Biochemist: The target is an MmcQ/YjbR family DNA-binding protein from Bacteroidales: MDIETAREYCLAKKAVTECLPFDEYSLVMKVMNKMFVLIDLEGSNKICMKCDPEYAIELREHYSSIEGAYHFNKKYWNQIFLDGDVDDKLIKSLIDHAYEEVLKKFTKKMRAEYDALP

The starting nanobody, numbered sequentially along its chain, is: EVQLVESGGGLVQPGGSLRLSCAASGRTLSSFAMAWYRQAPGKGRELVAGITSRGSTSYADSVKGRFTISRDNAKNTLYLQMNSLRPEDTAVYYCAALSSYFDDIGGLDDDDWQYWGQGTLVTVSS

In silico complex, binder last:
């Protein structure tokens, strides 16, 4: 999977937008204005994803291409090299997981607003 | 790495003032996004005030007009001036930082910030 495919996969999810809040090379995917994925545009084939902290530890133990994210809280954010030892099925699963981890943190108001969207 | 150390907490009467400091070591804060969070007993951690890398400030509605966030890059220190304190402001106050250039404080949750201080207790009571 390349970064363009990862971007498209994120954007296909409900209520996802993209922005460049760091610089022009770090594309951030948000749901209801909360970040769940960062895509590096500088050719490193790297993406950062939110993750359950216990699952994040397990993933880092099993995959050499998964490590703590450089730009974020490493307890809750992994980074992954797409050209490493993780296949496309797992990459999509981790993107799904990141999206769901953000949804779990929604306030009652945010969840109601999200549920009202088509 | 960056270490953040809060100070200036204490016991204060309602209507009083405190100034919190967050001293940084390891790296210069001049390009960081930074924030103050607080956690009251039995509650989750909530954003109080943020300052972007470019210096734009934002505040929770509950503290607007009473609290002022500021940064002194020469001293590598973040401040929170708290005026007209209320019992509801009682909490442990935490400093947070993100080492990259960043303009969207509202998009950050507490699990996004790279660096946190240990907290400083503020108690507002008669």
């Amino acid at each position: 999977m390349d970064i363009e495919t990862a971007r498209e996969y994120c954007l296909a999810k409900k209520a996802v937008t993209e922005c460049l809040p760091f610089d022009e090379y770090s594309l951030v995917m948000k749901v209801m204005n909360k970040m769940f994925v960062l895509i590096d545009l500088e050719g490193s084939n790297k993406i950062c994803m939110k993750c359950d902290p216990e699952y994040a530890i397990e993933l880092r133990e099993h995959y050499s291409s998964i490590e703590g994210a450089y730009h974020f809280n490493k307890k809750y954010w992994n980074q992954i090299f797409l050209d490493g030892d993780v296949d496309d099925k797992l990459i999509k699963s981790l993107i799904d997981h990141a999206y769901e981890e953000v949804l779990k943190k929604f306030t009652k108001k945010m969840r109601a607003e999200y549920d009202a969207l088509p | 790495e960056v270490q953040l150390v809060e100070s200036g907490g204490g016991l204060v009467q309602p209507g009083g003032s405190l100034r919190l400091s967050c001293a940084a070591s390891g790296r210069t804060l001049s390009s960081f996004a930074m924030a103050w969070y607080r956690q009251a007993p039995g509650k989750g951690r909530e954003l109080v005030a943020g300052i972007t890398s470019r210096g734009s400030t934002s505040y929770a509605d509950s503290v607007k007009g009473r609290f002022t966030i500021s940064r002194d890059n020469a001293k590598n220190t973040l401040y929170l001036q708290m005026n007209s304190l209320r019992p509801e402001d009682t909490a442990v106050y935490y400093c947070a930082a993100l080492s990259s250039y960043f303009d969207d404080i509202g998009g950050l949750d507490d699990d996004d910030w790279q660096y946190w201080g240990q907290g400083t207790l503020v108690t507002v009571s008669s």

Structural biologist: None of these binders has been made or assayed, so every structure and outcome is a prediction.

Biochemist: The binder's Ser100 touches the target's Phe22 and hydrogen-bonds to His71. What does S100T do?

Structural biologist: It comes out level in the prediction, so serine stays. Threonine keeps the Phe22 contact without the hydrogen bond, suggesting that bond contributes little.

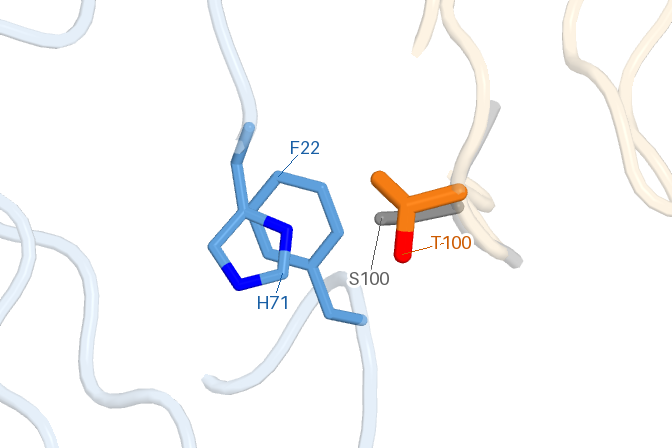
S100T beside target Phe22 and His71, with the old side chain gray, the new one orange and target residues blue. Here and below, any dashes link polar atoms that lie close in one sampled model; some don't hold up in repeat predictions, and the text doesn't count them.

Biochemist: What about S99P+S100F, which also replaces Ser99, a residue with no stable target contact?

Structural biologist: It outperforms the start in silico and becomes the best design so far. Pro99 makes no stable contact either, but Phe100 lies against the target's Phe22, Tyr70 and His71. Aromatic packing may help, as may a loop stiffened by proline; their effects aren't separated.

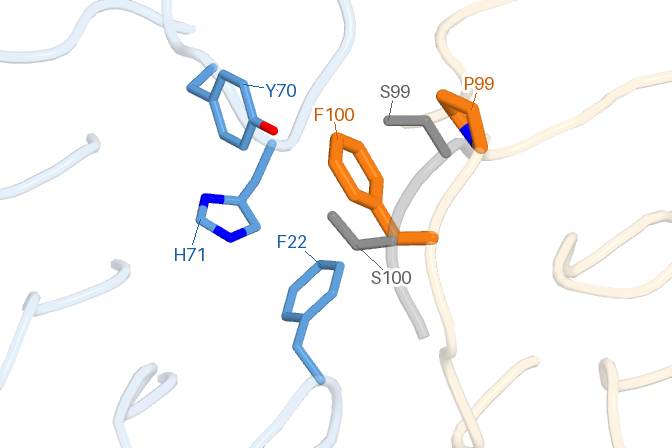
S99P+S100F with target Phe22, Tyr70 and His71.

Biochemist: Asp103 shares a backbone hydrogen bond with target Pro21. Asp112 forms a salt bridge with target Lys50 and hydrogen-bonds to Asn73 and Trp77. How does D103W+D112E fare?

Structural biologist: It comes out far behind in the prediction, with no reliable placement on the target. A bulky indole or a longer acid might disrupt the loop's fit.

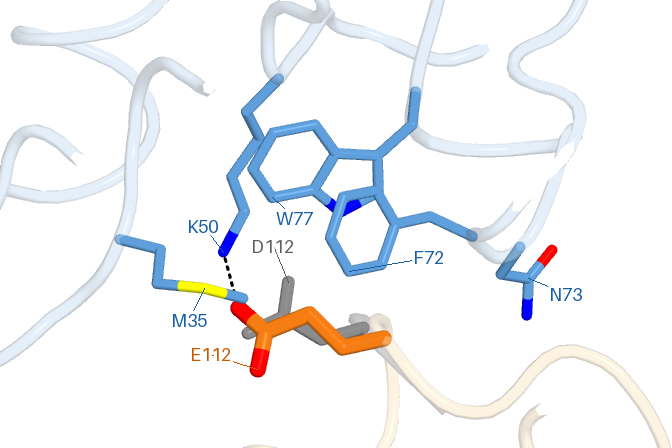
D112E with target Met35, Lys50, Phe72, Asn73 and Trp77.

Biochemist: F100S+Y101N removes the new phenyl ring and a tyrosine that only grazes target Pro21 and Phe22. What happens?

Structural biologist: The pair underperforms in silico and is dropped. Ser100 touches target Phe22 but not Tyr70 or His71, and Asn101 remains peripheral. Lost aromatic packing is a plausible cause.

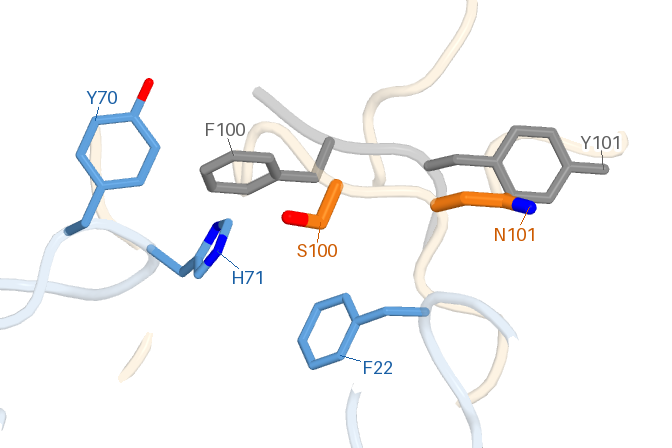
F100S+Y101N with target Phe22, Tyr70 and His71.

Biochemist: Leu108 rests on target Met35, while Asp109 pairs with target Lys34 and Lys50. And L108Q+D109E?

Structural biologist: That falls far behind in the prediction and gives no trustworthy complex. The charge is preserved, so lost hydrophobic contact or the acid's extra length may be responsible.

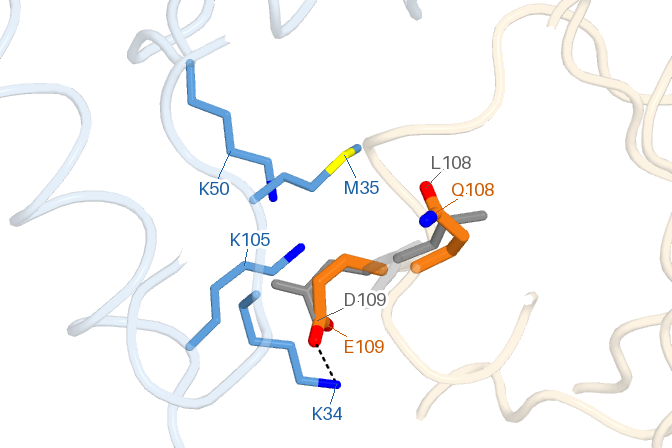
L108Q+D109E with target Lys34, Met35, Lys50 and Lys105.

Biochemist: Gly106 hydrogen-bonds through its backbone to target Lys34. Does G106N change anything?

Structural biologist: It performs about the same in silico, and glycine stays. Asparagine makes the same bond, which needs no particular side chain.

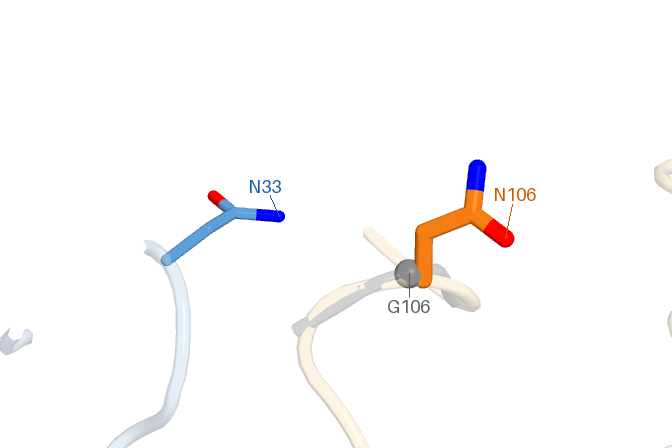
G106N beside target Asn33.

Biochemist: Trp113 also uses its backbone, bonding to target Asn73. How about W113F?

Structural biologist: It comes out ahead in the prediction and is carried forward. Phe113 keeps that bond, while contacts shift elsewhere: the binder's Tyr101 settles on target Pro21, Phe102 takes over Asp103's backbone bond to that proline, and Asp103 gains a salt bridge to target Lys30. The smaller ring may act indirectly, letting the CDR3 loop resettle.

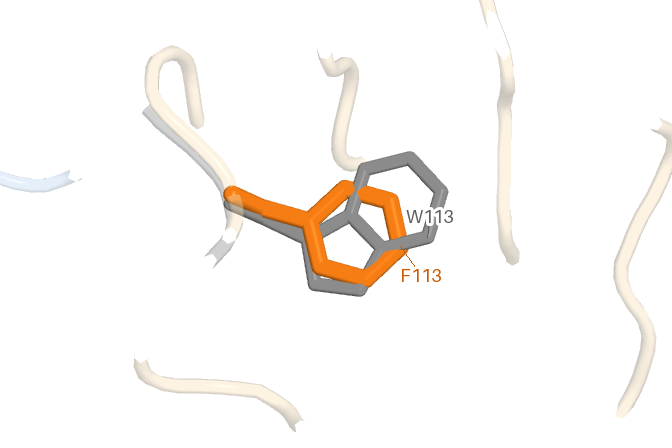
W113F, with no target residue near enough to be drawn.

Biochemist: Asp109 pairs with target Lys34 and Lys50, and Asp110 with target Lys105. What comes of D109Q+D110S?

Structural biologist: It underperforms by a wide margin in silico. Gln109 still touches Lys34 and hydrogen-bonds to Lys50, but Ser110 has no lasting contact. Neutral side chains cannot form those salt bridges, so this lysine patch probably prefers acids.

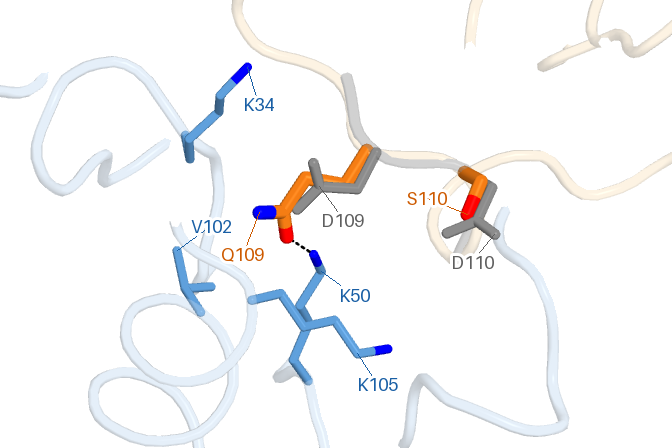
D109Q+D110S with target Lys34, Lys50, Val102 and Lys105.

Biochemist: Asp103 now touches target Pro21 and pairs with Lys30. What does D103N do?

Structural biologist: The prediction puts it far behind the best design so far. Asn103 makes a backbone bond to Pro21 but loses the salt bridge. The missing charge may matter, even though the binder's Asp104 picks up Lys30.

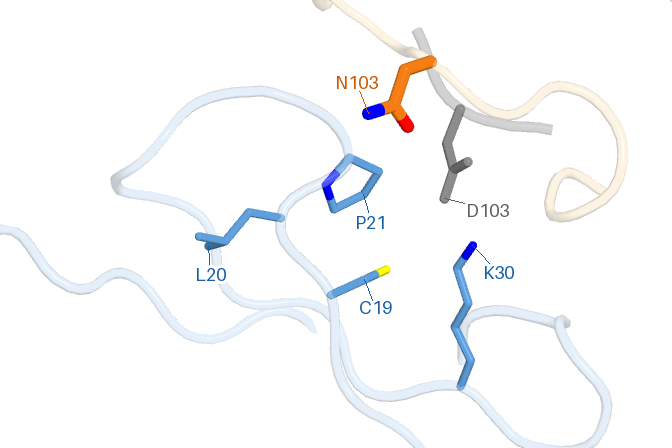
D103N with target Cys19, Leu20, Pro21 and Lys30.

Biochemist: And Y101N alone, now that Tyr101 lies against target Pro21 and Phe22?

Structural biologist: It underperforms heavily in silico. Asparagine hardly reaches either residue, and the binder's Phe102 and Asp103 lose their bonds to target Pro21 and Lys30. The ring likely helps seat this whole stretch.

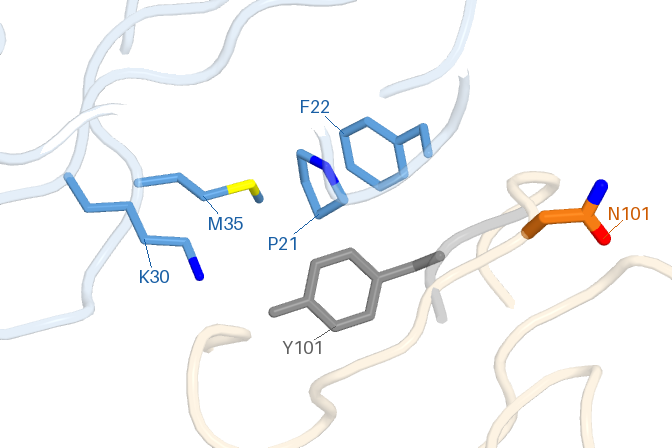
Y101N with target Pro21, Phe22, Lys30 and Met35.

Biochemist: Gly107 only brushes target Asn33, Lys34 and Met35, while Asp112 engages target Met35, Lys50, Asn73 and Trp77. What about G107I+D112T?

Structural biologist: This comes out ahead in the prediction and becomes the best design so far. Ile107 packs against target Val28 and Lys30 and pairs backbones with Met35. Thr112 gives up the salt bridge but keeps the hydrogen bonds to target Asn73 and Trp77 and touches Phe72. The binder's Arg54, in CDR2, also reaches target Phe22. Added packing may outweigh the lost charge, though neither substitution can take sole credit.

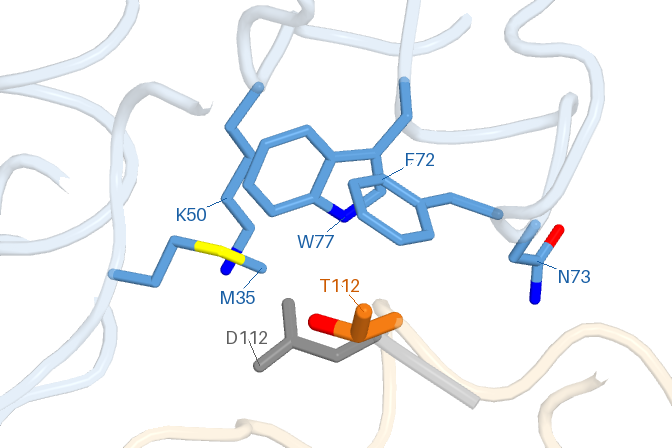
D112T with target Met35, Lys50, Phe72, Asn73 and Trp77.

Biochemist: In that design, Asp103 bonds to target Pro21 through its backbone and touches Phe22. How does D103N fare here?

Structural biologist: It underperforms in silico, so aspartate stays. Asn103 keeps the backbone bond and adds a hydrogen bond to Pro21, so the contacts don't explain the result. A longer-range attraction to the target's lysines could account for aspartate's advantage in both settings.

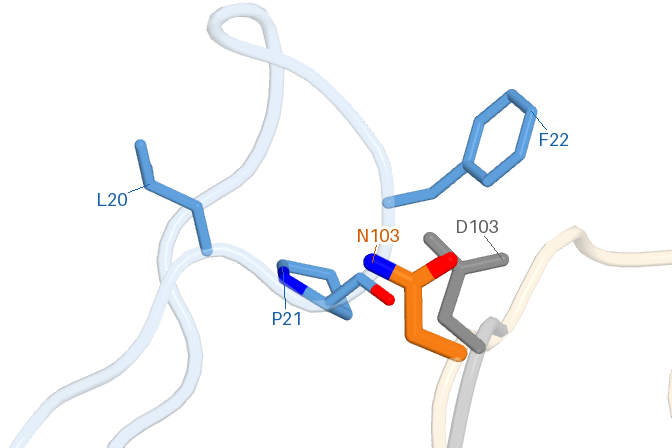
D103N with target Leu20, Pro21 and Phe22.

Biochemist: Pro99 now touches and hydrogen-bonds to target His71, and Thr112 meets target Phe72, Asn73 and Trp77. What does P99Y+T112I give?

Structural biologist: A design that comes out behind in the prediction. Tyr99 preserves the His71 contacts, while Ile112 reaches target Met35 but loses the hydrogen bond to Trp77. The cost could lie in losing threonine's hydroxyl or proline's rigidity.

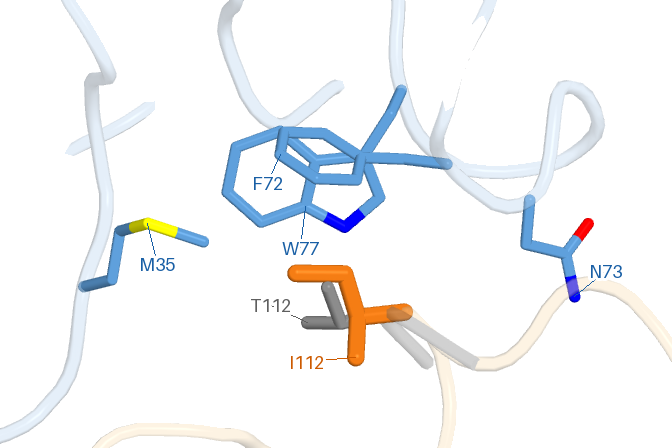
T112I with target Met35, Phe72, Asn73 and Trp77.

Biochemist: Gly106 still has its backbone bond to target Lys34. And G106T?

Structural biologist: It is roughly a tie in silico, and glycine is retained. The bond persists, as with asparagine, so this position seems tolerant.

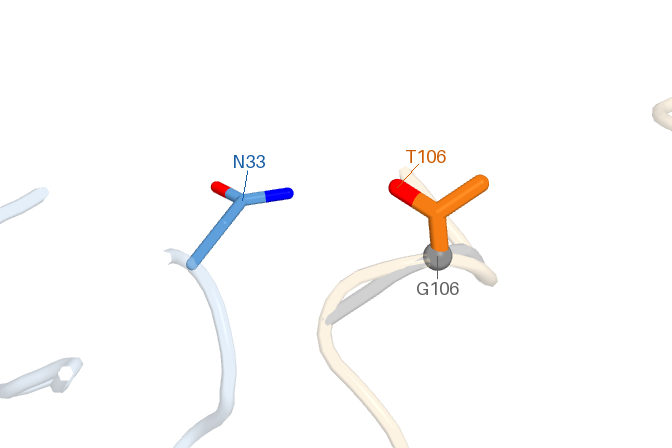
G106T beside target Asn33.

Biochemist: Phe102 sits among target Pro21, Met35 and Phe72, and Thr112 bonds to target Trp77. What happens with F102M+T112L?

Structural biologist: It lands far behind in the prediction. Met102 touches target Phe22 instead, and Leu112, like isoleucine, packs without hydrogen-bonding to Trp77. Losing the ring, that bond or both may explain it.

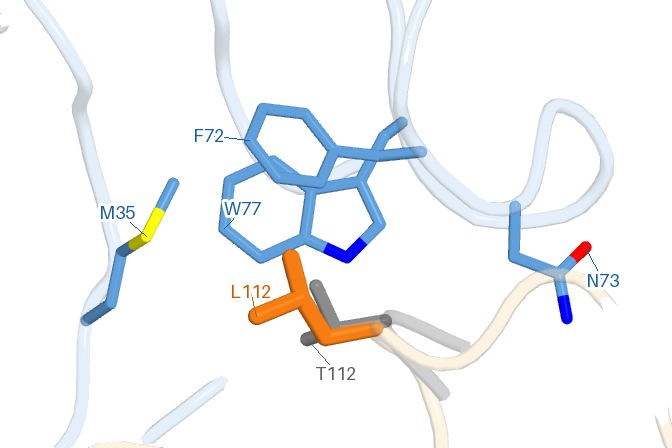
T112L with target Met35, Phe72, Asn73 and Trp77.

Biochemist: I107V+T112F alters that same threonine and the isoleucine lying on target Val28 and Lys30. How does it compare?

Structural biologist: It greatly underperforms in silico, with no dependable structure to interpret. Phenylalanine may crowd the site beside target Trp77, and valine offers less packing surface.

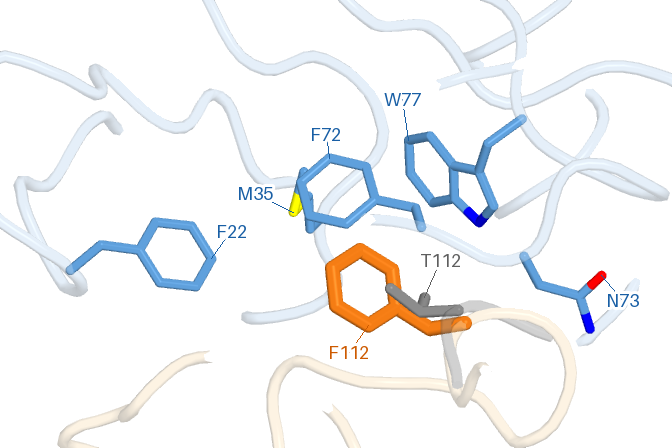
T112F with target Phe22, Met35, Phe72, Asn73 and Trp77.

Biochemist: What about D103N+I107G, changing the acid beside target Pro21 and Phe22 and removing the side chain on target Val28 and Lys30?

Structural biologist: It comes out far behind in the prediction. Gly107 keeps the backbone bond to target Met35 but loses the packing, and Asn103 only skims the surface. D103N is already unfavorable alone, and removing isoleucine probably adds to the cost.

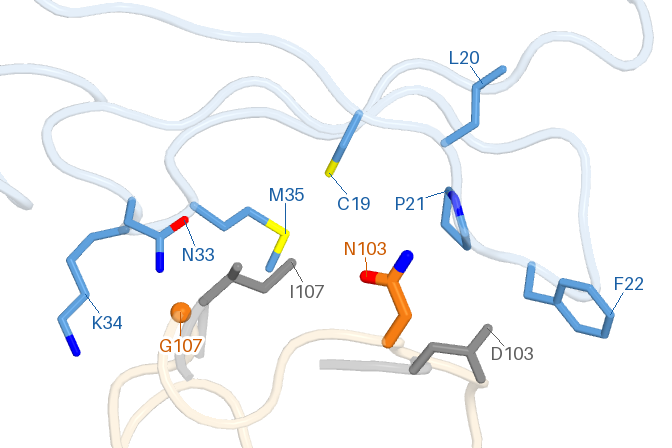
D103N+I107G with target residues including Pro21, Phe22, Lys34 and Met35.

Biochemist: Which design is best overall?

Structural biologist: The one carrying S99P+S100F+G107I+D112T+W113F, which far outperforms the start in silico and has a confidently modelled interface: EVQLVESGGGLVQPGGSLRLSCAASGRTLSSFAMAWYRQAPGKGRELVAGITSRGSTSYADSVKGRFTISRDNAKNTLYLQMNSLRPEDTAVYYCAALPFYFDDIGILDDDTFQYWGQGTLVTVSS

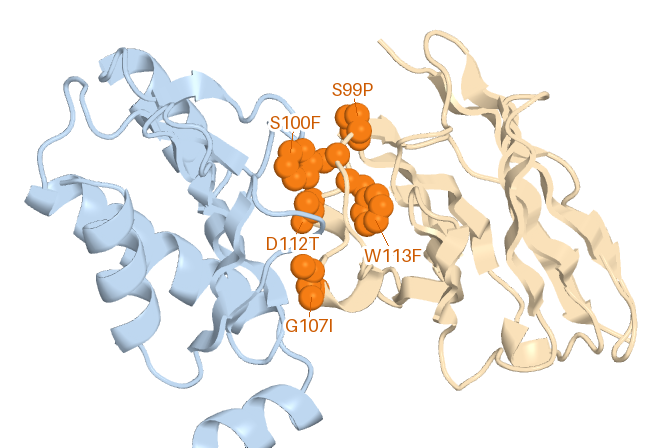
The final complex, with the target pale blue, the binder pale orange and the substituted side chains as orange spheres.

Biochemist: So what does this target want from a binder?

Structural biologist: The predictions favor a CDR3 that combines hydrophobic packing with negative charge. Aromatic rings at binder positions 100 to 102 cover the target's Pro21, Phe22, Met35, Leu38, His71 and Phe72, and isoleucine at 107 reaches its Val28 and Lys30. Aspartates at 109 to 111 meet target Lys50 and Lys105, and aspartate is preferred to asparagine at 103.

At binder position 112, the favored designs have a small polar side chain that hydrogen-bonds to target Trp77. They also carry proline at 99 and do better with phenylalanine than tryptophan at 113, while 106 works through its backbone and tolerates change. The predictions argue against neutralizing 103 or the 109 and 110 pair, or removing the rings at 100 to 102. Larger side chains at 112 also look best avoided, though that evidence comes only from paired substitutions.